# Designing a nanobody against a LytTR family regulator

The target is a LytTR family transcriptional regulator from Myxococcota, possibly just one domain of it.

Target sequence: MVQGDAQIHPAIDRIAIRDGARTVLVLLSDIDWIEAADYYVQLHVGARSYLHREPLRDLEARLDPQRFVRIHRSAIVALDRVVELRPSAHGDHCVRLRDGTELRLSRARRDRLRGLLATQASGGATS

Starting nanobody, numbered sequentially along the chain: QVQLQESGGGLVQPGGSLRLSCAASGTIIRLNIMGWYRQAPGKERELVASIFRDGQTIYAESVEGRFTISRDNVKNTLYLQMNSLKPEDTAMYYCRDFFYDSWGQGTQVTVSS

Predicted complex (target, then binder):
């Protein structure tokens, strides 16, 4: 008889990337941001990047939405890498990451990102 | 506003070569993922090649080794060099900026004997 313990279903902590005959495991904690072209994503990890065949929508569904946030239809960032939001010349905003990367933030996604960042900056309950 | 203008299509015999160009304005192509798609009559639009910000490229299996995507950052222009053309390559070819989700109007490539 199975005990009545609740089973915890955590989000993934790594992405398996096929590299020829081998599989490379990329830790989510190491990923700065992700960009997409059709069925491919590029995982940015410091000065390195890894090309991975998976649609961005499918990958996003496997990520923790408290750690990774979609900022544009073709880009997801790790929330803890974001250091600045600023206006851009065309009425959108830009996201600046710790490594200096600047990315377009779509208007539709701006408020959610701001809310997540405000929660992180105020020292939320997890400290 | 992003605008993409393709050119360089035309009629060519099998085994021939063409170079497609995509002049871009309102975007800096070096900073975005760029790509070429094609659509043959009665078929869905398919990816041909893409070039990522860091210069990495991907190709459809049917064109790998024959086509080369590249860009000229001074002219802000994307290219597709098509060698060893086959009748199966006949299609309307489109330039795409993935970050702004913008498309050009297309340029026709016809490969016939």
């Amino acid at each position: 008889m199975v005990q009545g313990d609740a089973q915890i279903h955590p989000a993934i902590d790594r992405i398996a990337i096929r590299d020829g005959a081998r599989t490379v495991l990329v830790l989510l904690s190491d990923i700065d941001w992700i960009e997409a072209a059709d069925y491919y994503v590029q995982l940015h990890v410091g000065a390195r990047s890894y090309l991975h065949r998976e649609p961005l929508r499918d990958l996003e569904a496997r990520l923790d939405p408290q750690r990774f946030v979609r900022i544009h239809r073709s880009a997801i960032v790790a929330l803890d890498r974001v250091v600045e939001l600023r206006p851009s010349a065309h009425g959108d905003h830009c996201v600046r990451l710790r490594d200096g990367t600047e990315l377009r933030l779509s208007r539709a996604r701006r408020d959610r990102l701001r809310g997540l960042l405000a929660t992180q900056a105020s020292g939320g309950a997890t400290s | 506003q992003v605008q993409l203008q393709e050119s360089g299509g035309g009629l060519v015999q099998p085994g021939g070569s063409l170079r497609l160009s995509c002049a871009a304005s309102g975007t800096i192509i070096r900073l975005n993922i760029m790509g070429w798609y094609r659509q043959a009559p009665g078929k869905e639009r398919e990816l041909v090649a893409s070039i990522f910000r860091d210069g990495q490229t991907i190709y459809a299996e049917s064109v790998e080794g024959r086509f080369t995507i590249s860009r000229d950052n001074v002219k802000n222009t994307l290219y597709l060099q098509m060698n060893s053309l086959k009748p199966e390559d006949t299609a309307m070819y489109y330039c795409r900026d993935f970050f702004y989700d913008s498309w050009g109007q297309g340029t026709q490539v016809t490969v016939s004997s």

All structures and binding effects here are computed predictions, not experimental findings.

## Design 1: S50R and F52Y

In the binder's CDR2, S50 grazes target A37, and F52 rests against target A37, Q42 and L51. What is the expected outcome of S50R with F52Y?

Prediction: Probably diminished binding, so the starting design remains the incumbent, the best so far. The variant has no reliable placement. Either enlarged side chain might crowd the interface.

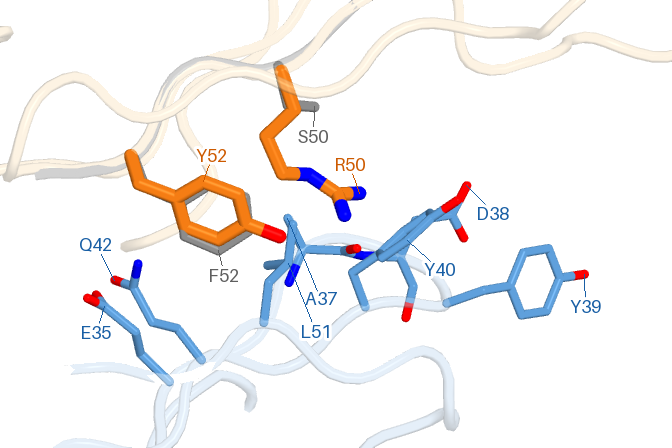
S50R and F52Y, overlaid on the earlier pose near target A37, Q42 and L51, with old side chains gray, new ones orange and target residues blue. These views use one predicted model apiece and draw its polar contacts as dashes; some don't hold up in repeat predictions, and the text doesn't count them.

## Design 2: F52Y

Is binding preserved with F52Y alone, which adds a hydroxyl to the binder ring lying against target A37, Q42 and L51?

Prediction: No, it is reduced, and the pose is uncertain. This largely nonpolar patch may have no room or partner for a hydroxyl.

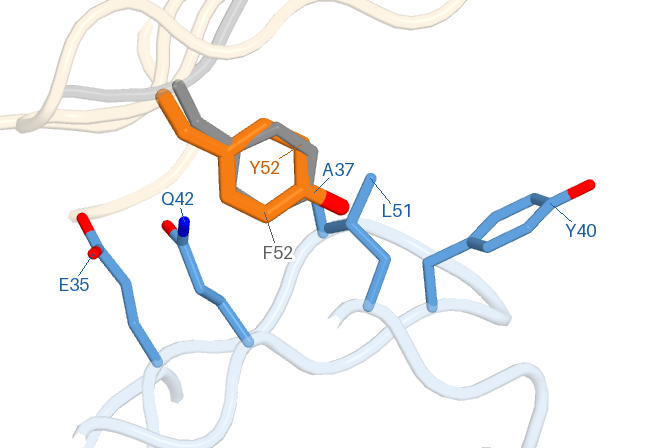
F52Y beside target A37, Q42 and L51.

## Design 3: I58L and D101E

Binder I58, in CDR2, touches target Y40 and L51, while binder D101, in CDR3, forms a salt bridge with target R73. Does I58L with D101E raise binding?

Prediction: It doesn't; it lowers it, leaving no dependable pose. Both mutations conserve chemistry, so branching or reach may matter at one or both sites.

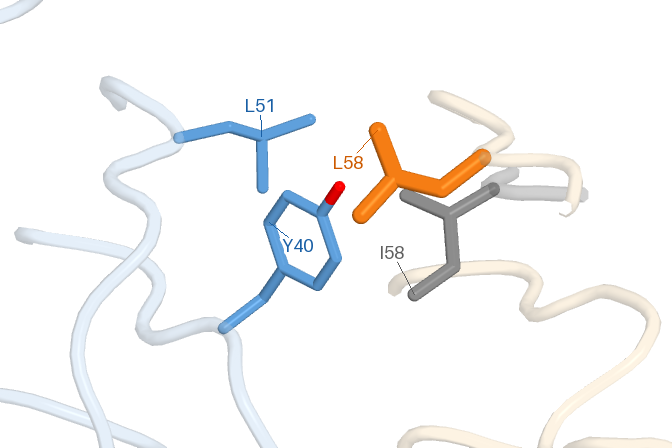
I58L beside target Y40 and L51.

## Design 4: F52E

F52E puts an acid where the binder's ring meets target A37, Q42 and L51. Compared with the incumbent, does binding improve?

Prediction: No, it declines, and no clear binding mode emerges. Burying a charge against nonpolar residues, near the target's acidic E35, is probably costly.

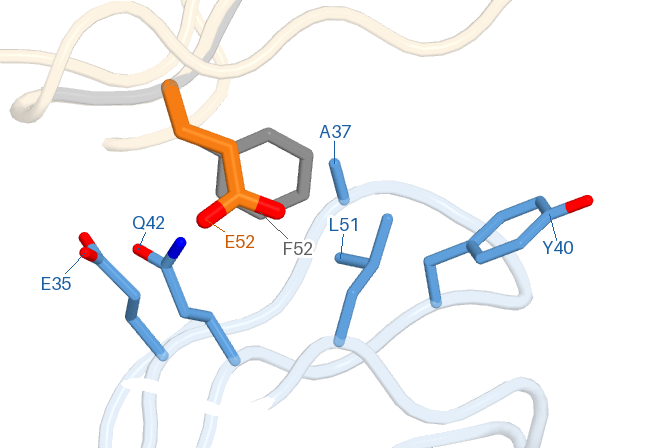
F52E, overlaid on the earlier pose near target E35, A37, Q42 and L51.

## Design 5: I33A

Binder I33, in CDR1, leans on target E35, A36 and A37. What outcome is expected from I33A?

Prediction: Probably much improved binding, making this the incumbent. Binder A33 touches target E35 and forms a backbone hydrogen bond with it. Binder F52 now reaches target Y40 and V41, and framework L47 meets target Y39, although binder R53 loses its salt bridge to target E35. The smaller side chain plausibly lets the nanobody settle closer to the target's strand.

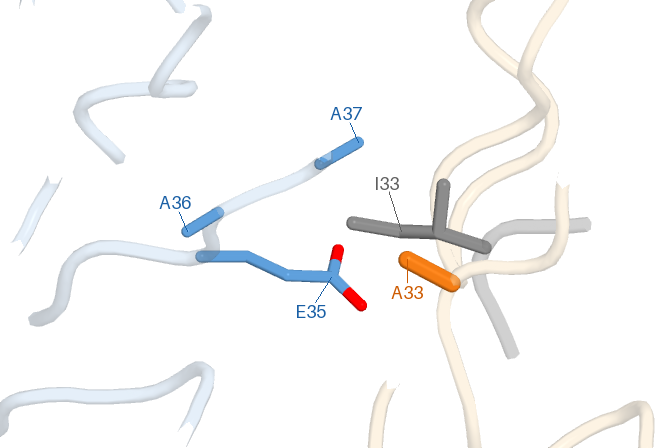
I33A beside target E35, A36 and A37.

## Design 6: F52L and Y100K

Binder F52 now nestles among target E35, A36, A37, Y40, V41, Q42 and L51, while Y100, in CDR3, only brushes target R73 and R104. Is binding preserved with F52L and Y100K?

Prediction: No, it is greatly reduced, with no trustworthy pose. Leucine may underfill the ring's site, and lysine may be repelled by the arginines; their effects cannot be separated.

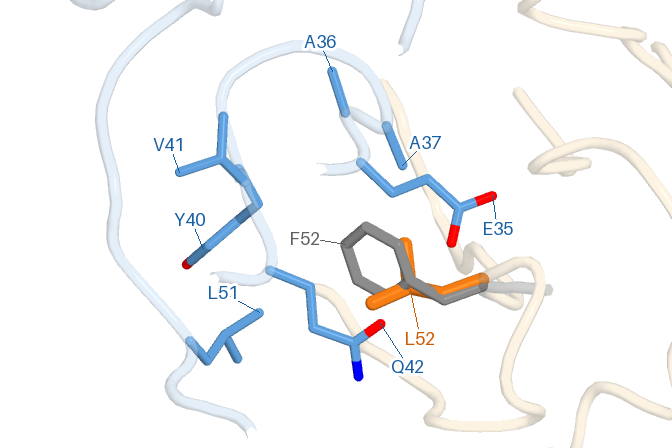
F52L, overlaid on the earlier pose among target A37, Y40, V41, Q42 and L51.

## Design 7: F52S

Does F52S, placing a small polar residue in the binder ring's site between target A37, Y40 and L51, raise binding?

Prediction: It doesn't; it lowers it sharply, and the placement becomes unreliable. Serine presumably leaves most of this nonpolar surface uncovered.

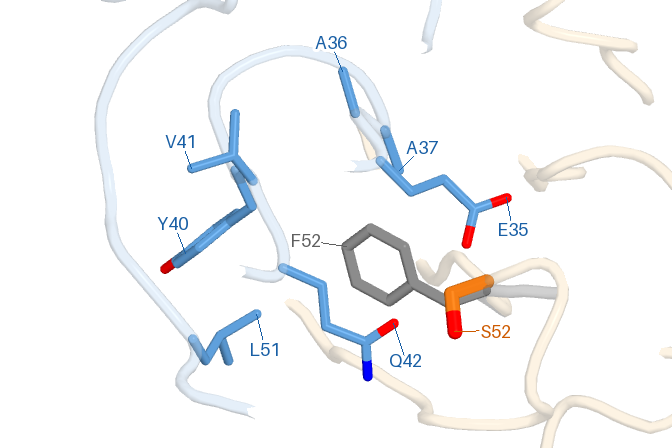
F52S, overlaid on the earlier pose among target A37, Y40, V41, Q42 and L51.

## Design 8: I28W

Binder I28, in CDR1, makes only glancing contact with target R104. Does I28W improve on the incumbent?

Prediction: No, binding declines steeply. The tryptophan finds no lasting target contact, and binder A33 loses its backbone hydrogen bond to target E35. The bulky ring may displace CDR1.

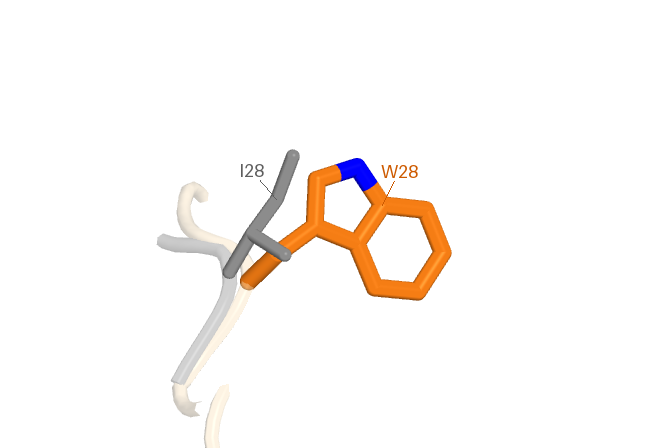
I28W, with the old binder overlaid on the new pose and no target residue near enough to draw.

## Design 9: R53V

Binder R53, in CDR2, hydrogen-bonds through its backbone to target E35 and also bonds to the backbone of target E102. What is the expected effect of R53V?

Prediction: Probably much diminished binding. Valine keeps the bond to E35 and touches that residue, but the E102 link disappears, and binder F52 loses target Y40 and V41. Arginine's long polar side chain may help hold CDR2 in position.

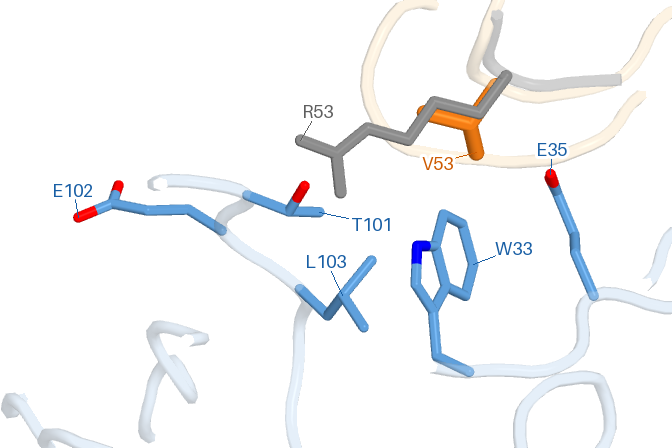
R53V near target W33, E35 and E102.

## Design 10: F98L and D101T

In the binder's CDR3, F98 sits against target A37 and D38, and D101 pairs with target R73. Is binding preserved with F98L and D101T?

Prediction: No, it is greatly reduced, and the pose is unresolved. Threonine cannot form the salt bridge and leucine offers less surface; either loss could be responsible.

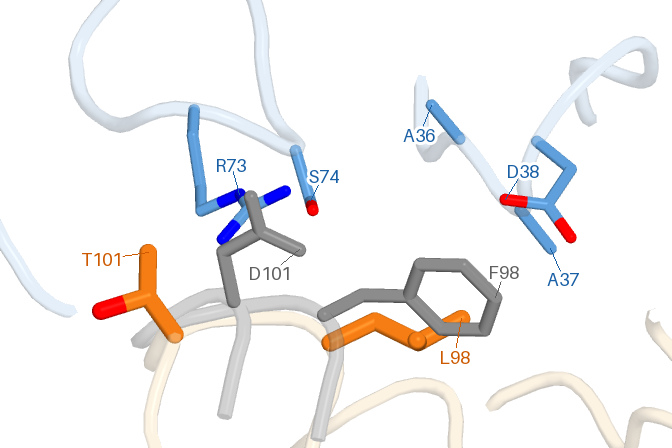
F98L and D101T near target A37, D38 and R73.

## Design 11: N32D and F99Y

Binder N32, in CDR1, hydrogen-bonds to target R104. Binder F99, in CDR3, lies against target H72 and R104, with a backbone hydrogen bond to R73. Does N32D with F99Y raise binding?

Prediction: It does, and both mutations join the incumbent. Binder D32 forms a salt bridge with target R104, despite lying near the like-charged target E35. Binder Y99 retains the packing and hydrogen-bonds to target D92. Either new polar interaction could account for the gain.

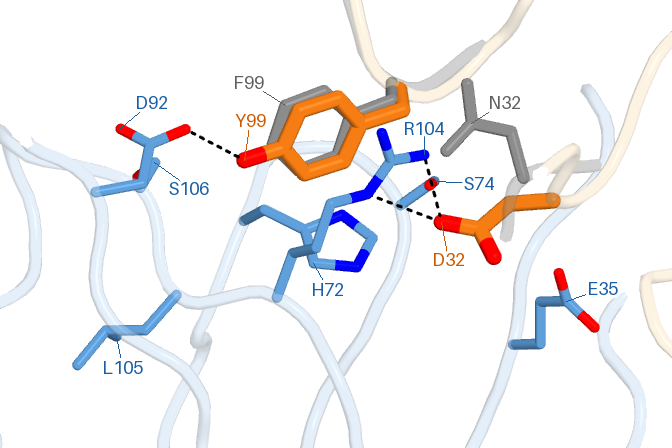
N32D and F99Y near target E35, H72, D92 and R104.

## Design 12: A33T and Q56L

Binder A33 touches and hydrogen-bonds to target E35, while Q56, in CDR2, skims target Q42, S49 and L51. Does A33T with Q56L improve on the incumbent?

Prediction: No, binding declines. Binder L56 settles against target Q42 and L51, and binder F98 gains a backbone hydrogen bond to target S74. However, binder T33 hydrogen-bonds to E35 without alanine's packing, and binder D32 loses its salt bridge to target R104. Threonine's branch may nudge CDR1 aside, though this pair cannot establish that.

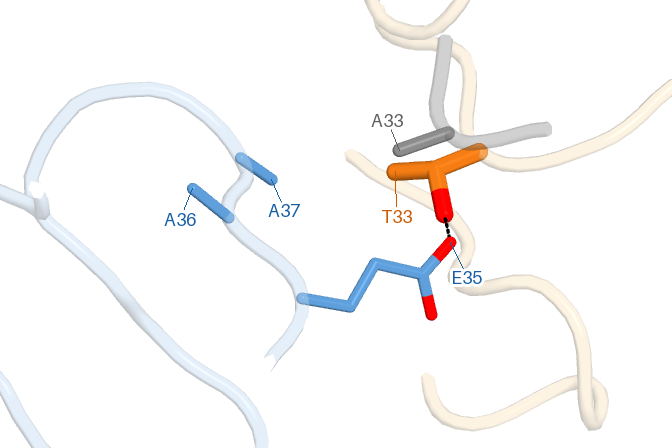
A33T beside target E35, A36 and A37.

## Design 13: D32S and F52N

Binder D32 pairs with target R104, and F52 fills the site around target A37, Y40 and L51. What outcome is expected from D32S with F52N?

Prediction: Probably much diminished binding, with no convincing pose. Removing a charge partner and an aromatic anchor together likely outweighs any relief of repulsion from target E35.

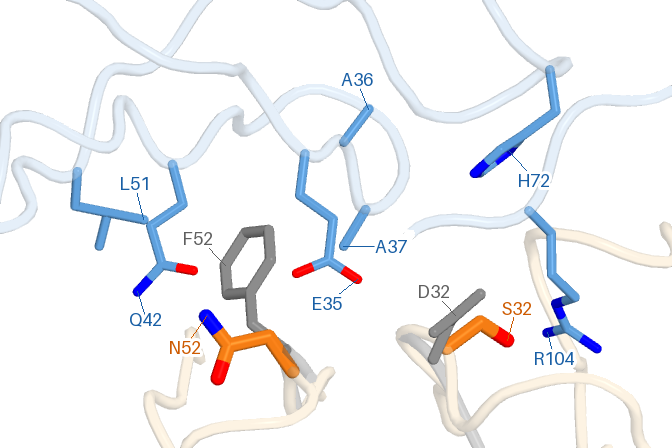
D32S and F52N, overlaid on the earlier pose near target E35, A37, L51 and R104.

## Design 14: D54S

Binder D54, in CDR2, hydrogen-bonds to target Q42. Is binding preserved with D54S?

Prediction: No, it is reduced. Serine also hydrogen-bonds to Q42, so the contacts do not explain the drop.

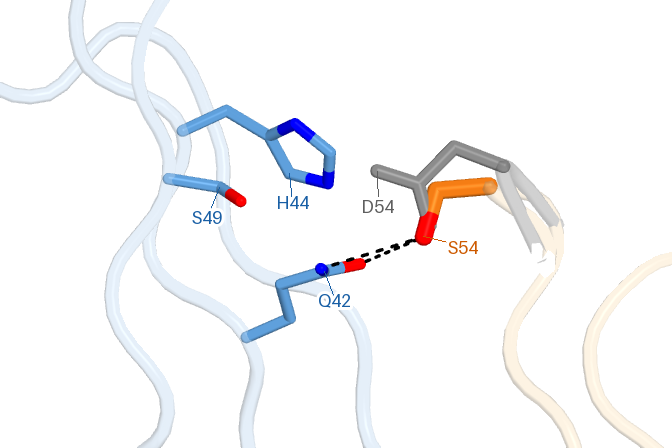
D54S near target Q42, H44 and S49.

## Design 15: F52L and F98L

Binder F52 spans the patch from target E35 to L51, and binder F98 covers target A37 and D38. Does F52L with F98L raise binding?

Prediction: It doesn't; it lowers it substantially. Binder L52 reaches only target E35, A37 and Q42. Binder L98 keeps target A37 and adds a backbone hydrogen bond to S74, and binder R96 gains a salt bridge to target D38. Meanwhile, binder A33 and L47 lose their packing against target E35 and Y39, respectively. The new polar links apparently cannot make up for the lost surface.

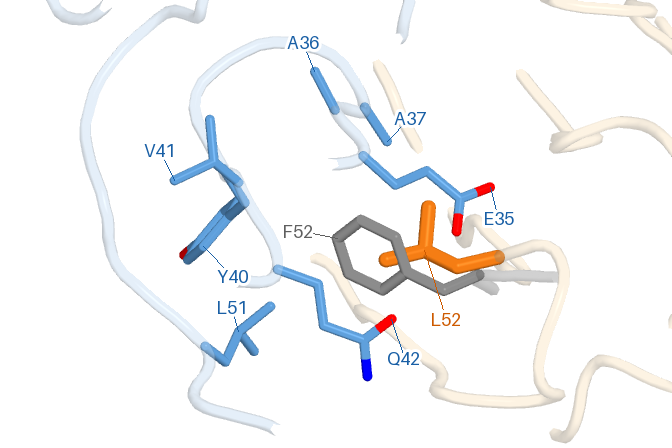
F52L among target E35, A37, Y40, Q42 and L51.

## Design 16: Q56L and I58V

Binder Q56 lightly touches target Q42, S49 and L51, while I58 rests on target Y40 and L51. Does Q56L with I58V improve on the incumbent?

Prediction: Yes, binding improves, and both mutations are kept. Binder L56 lies against target Q42 and L51, V58 preserves isoleucine's contacts, and framework L47 gains target Y40. Better nonpolar coverage is a plausible cause, but neither mutation is tested alone, and Q56L also appears in the less favorable design 12.

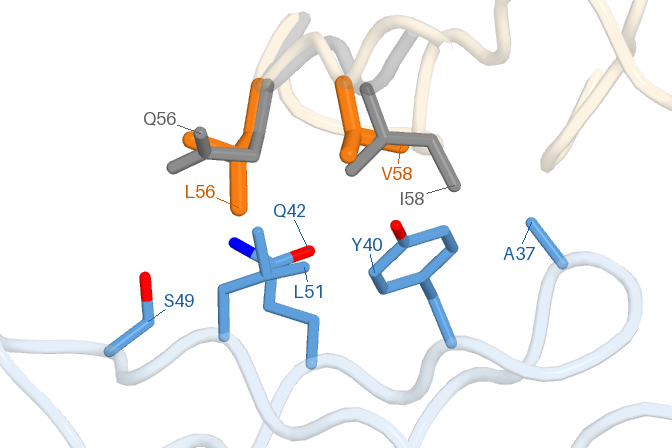
Q56L and I58V beside target Y40, Q42 and L51.

## The best design

The final incumbent carries N32D, I33A, Q56L, I58V and F99Y. It is predicted to bind far better than the start, with a confidently modelled interface.

Final sequence: QVQLQESGGGLVQPGGSLRLSCAASGTIIRLDAMGWYRQAPGKERELVASIFRDGLTVYAESVEGRFTISRDNVKNTLYLQMNSLKPEDTAMYYCRDFYYDSWGQGTQVTVSS

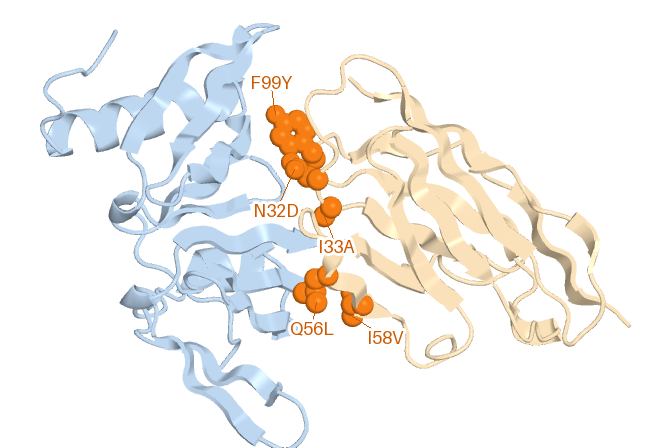
The whole final complex, with the target pale blue, the binder pale orange and side chains that differ from the start as orange spheres.

## What does this target want from a binder?

The predictions favor phenylalanine at binder position 52, set among target A37, Y40, V41, Q42 and L51. Every design replacing it fares worse, even with tyrosine. Around it, they favor aliphatic side chains at binder 47, 56 and 58. The clearest single gain comes from a small alanine at binder 33, whose backbone bonds to target E35.

The favored design also pairs binder D32 and D101 with target R104 and R73. It keeps aromatic rings at binder 98, against target A37 and D38, and at 99, against target H72 and R104. Support for these choices comes from paired mutations, so it is less direct. Single mutations favor retaining binder R53, which reaches the backbone of target E102, and D54, beside target Q42.

The predictions argue against tryptophan at binder 28, branched bulk at 33, loss of the acids facing the target's arginines, and smaller or more polar residues at 52.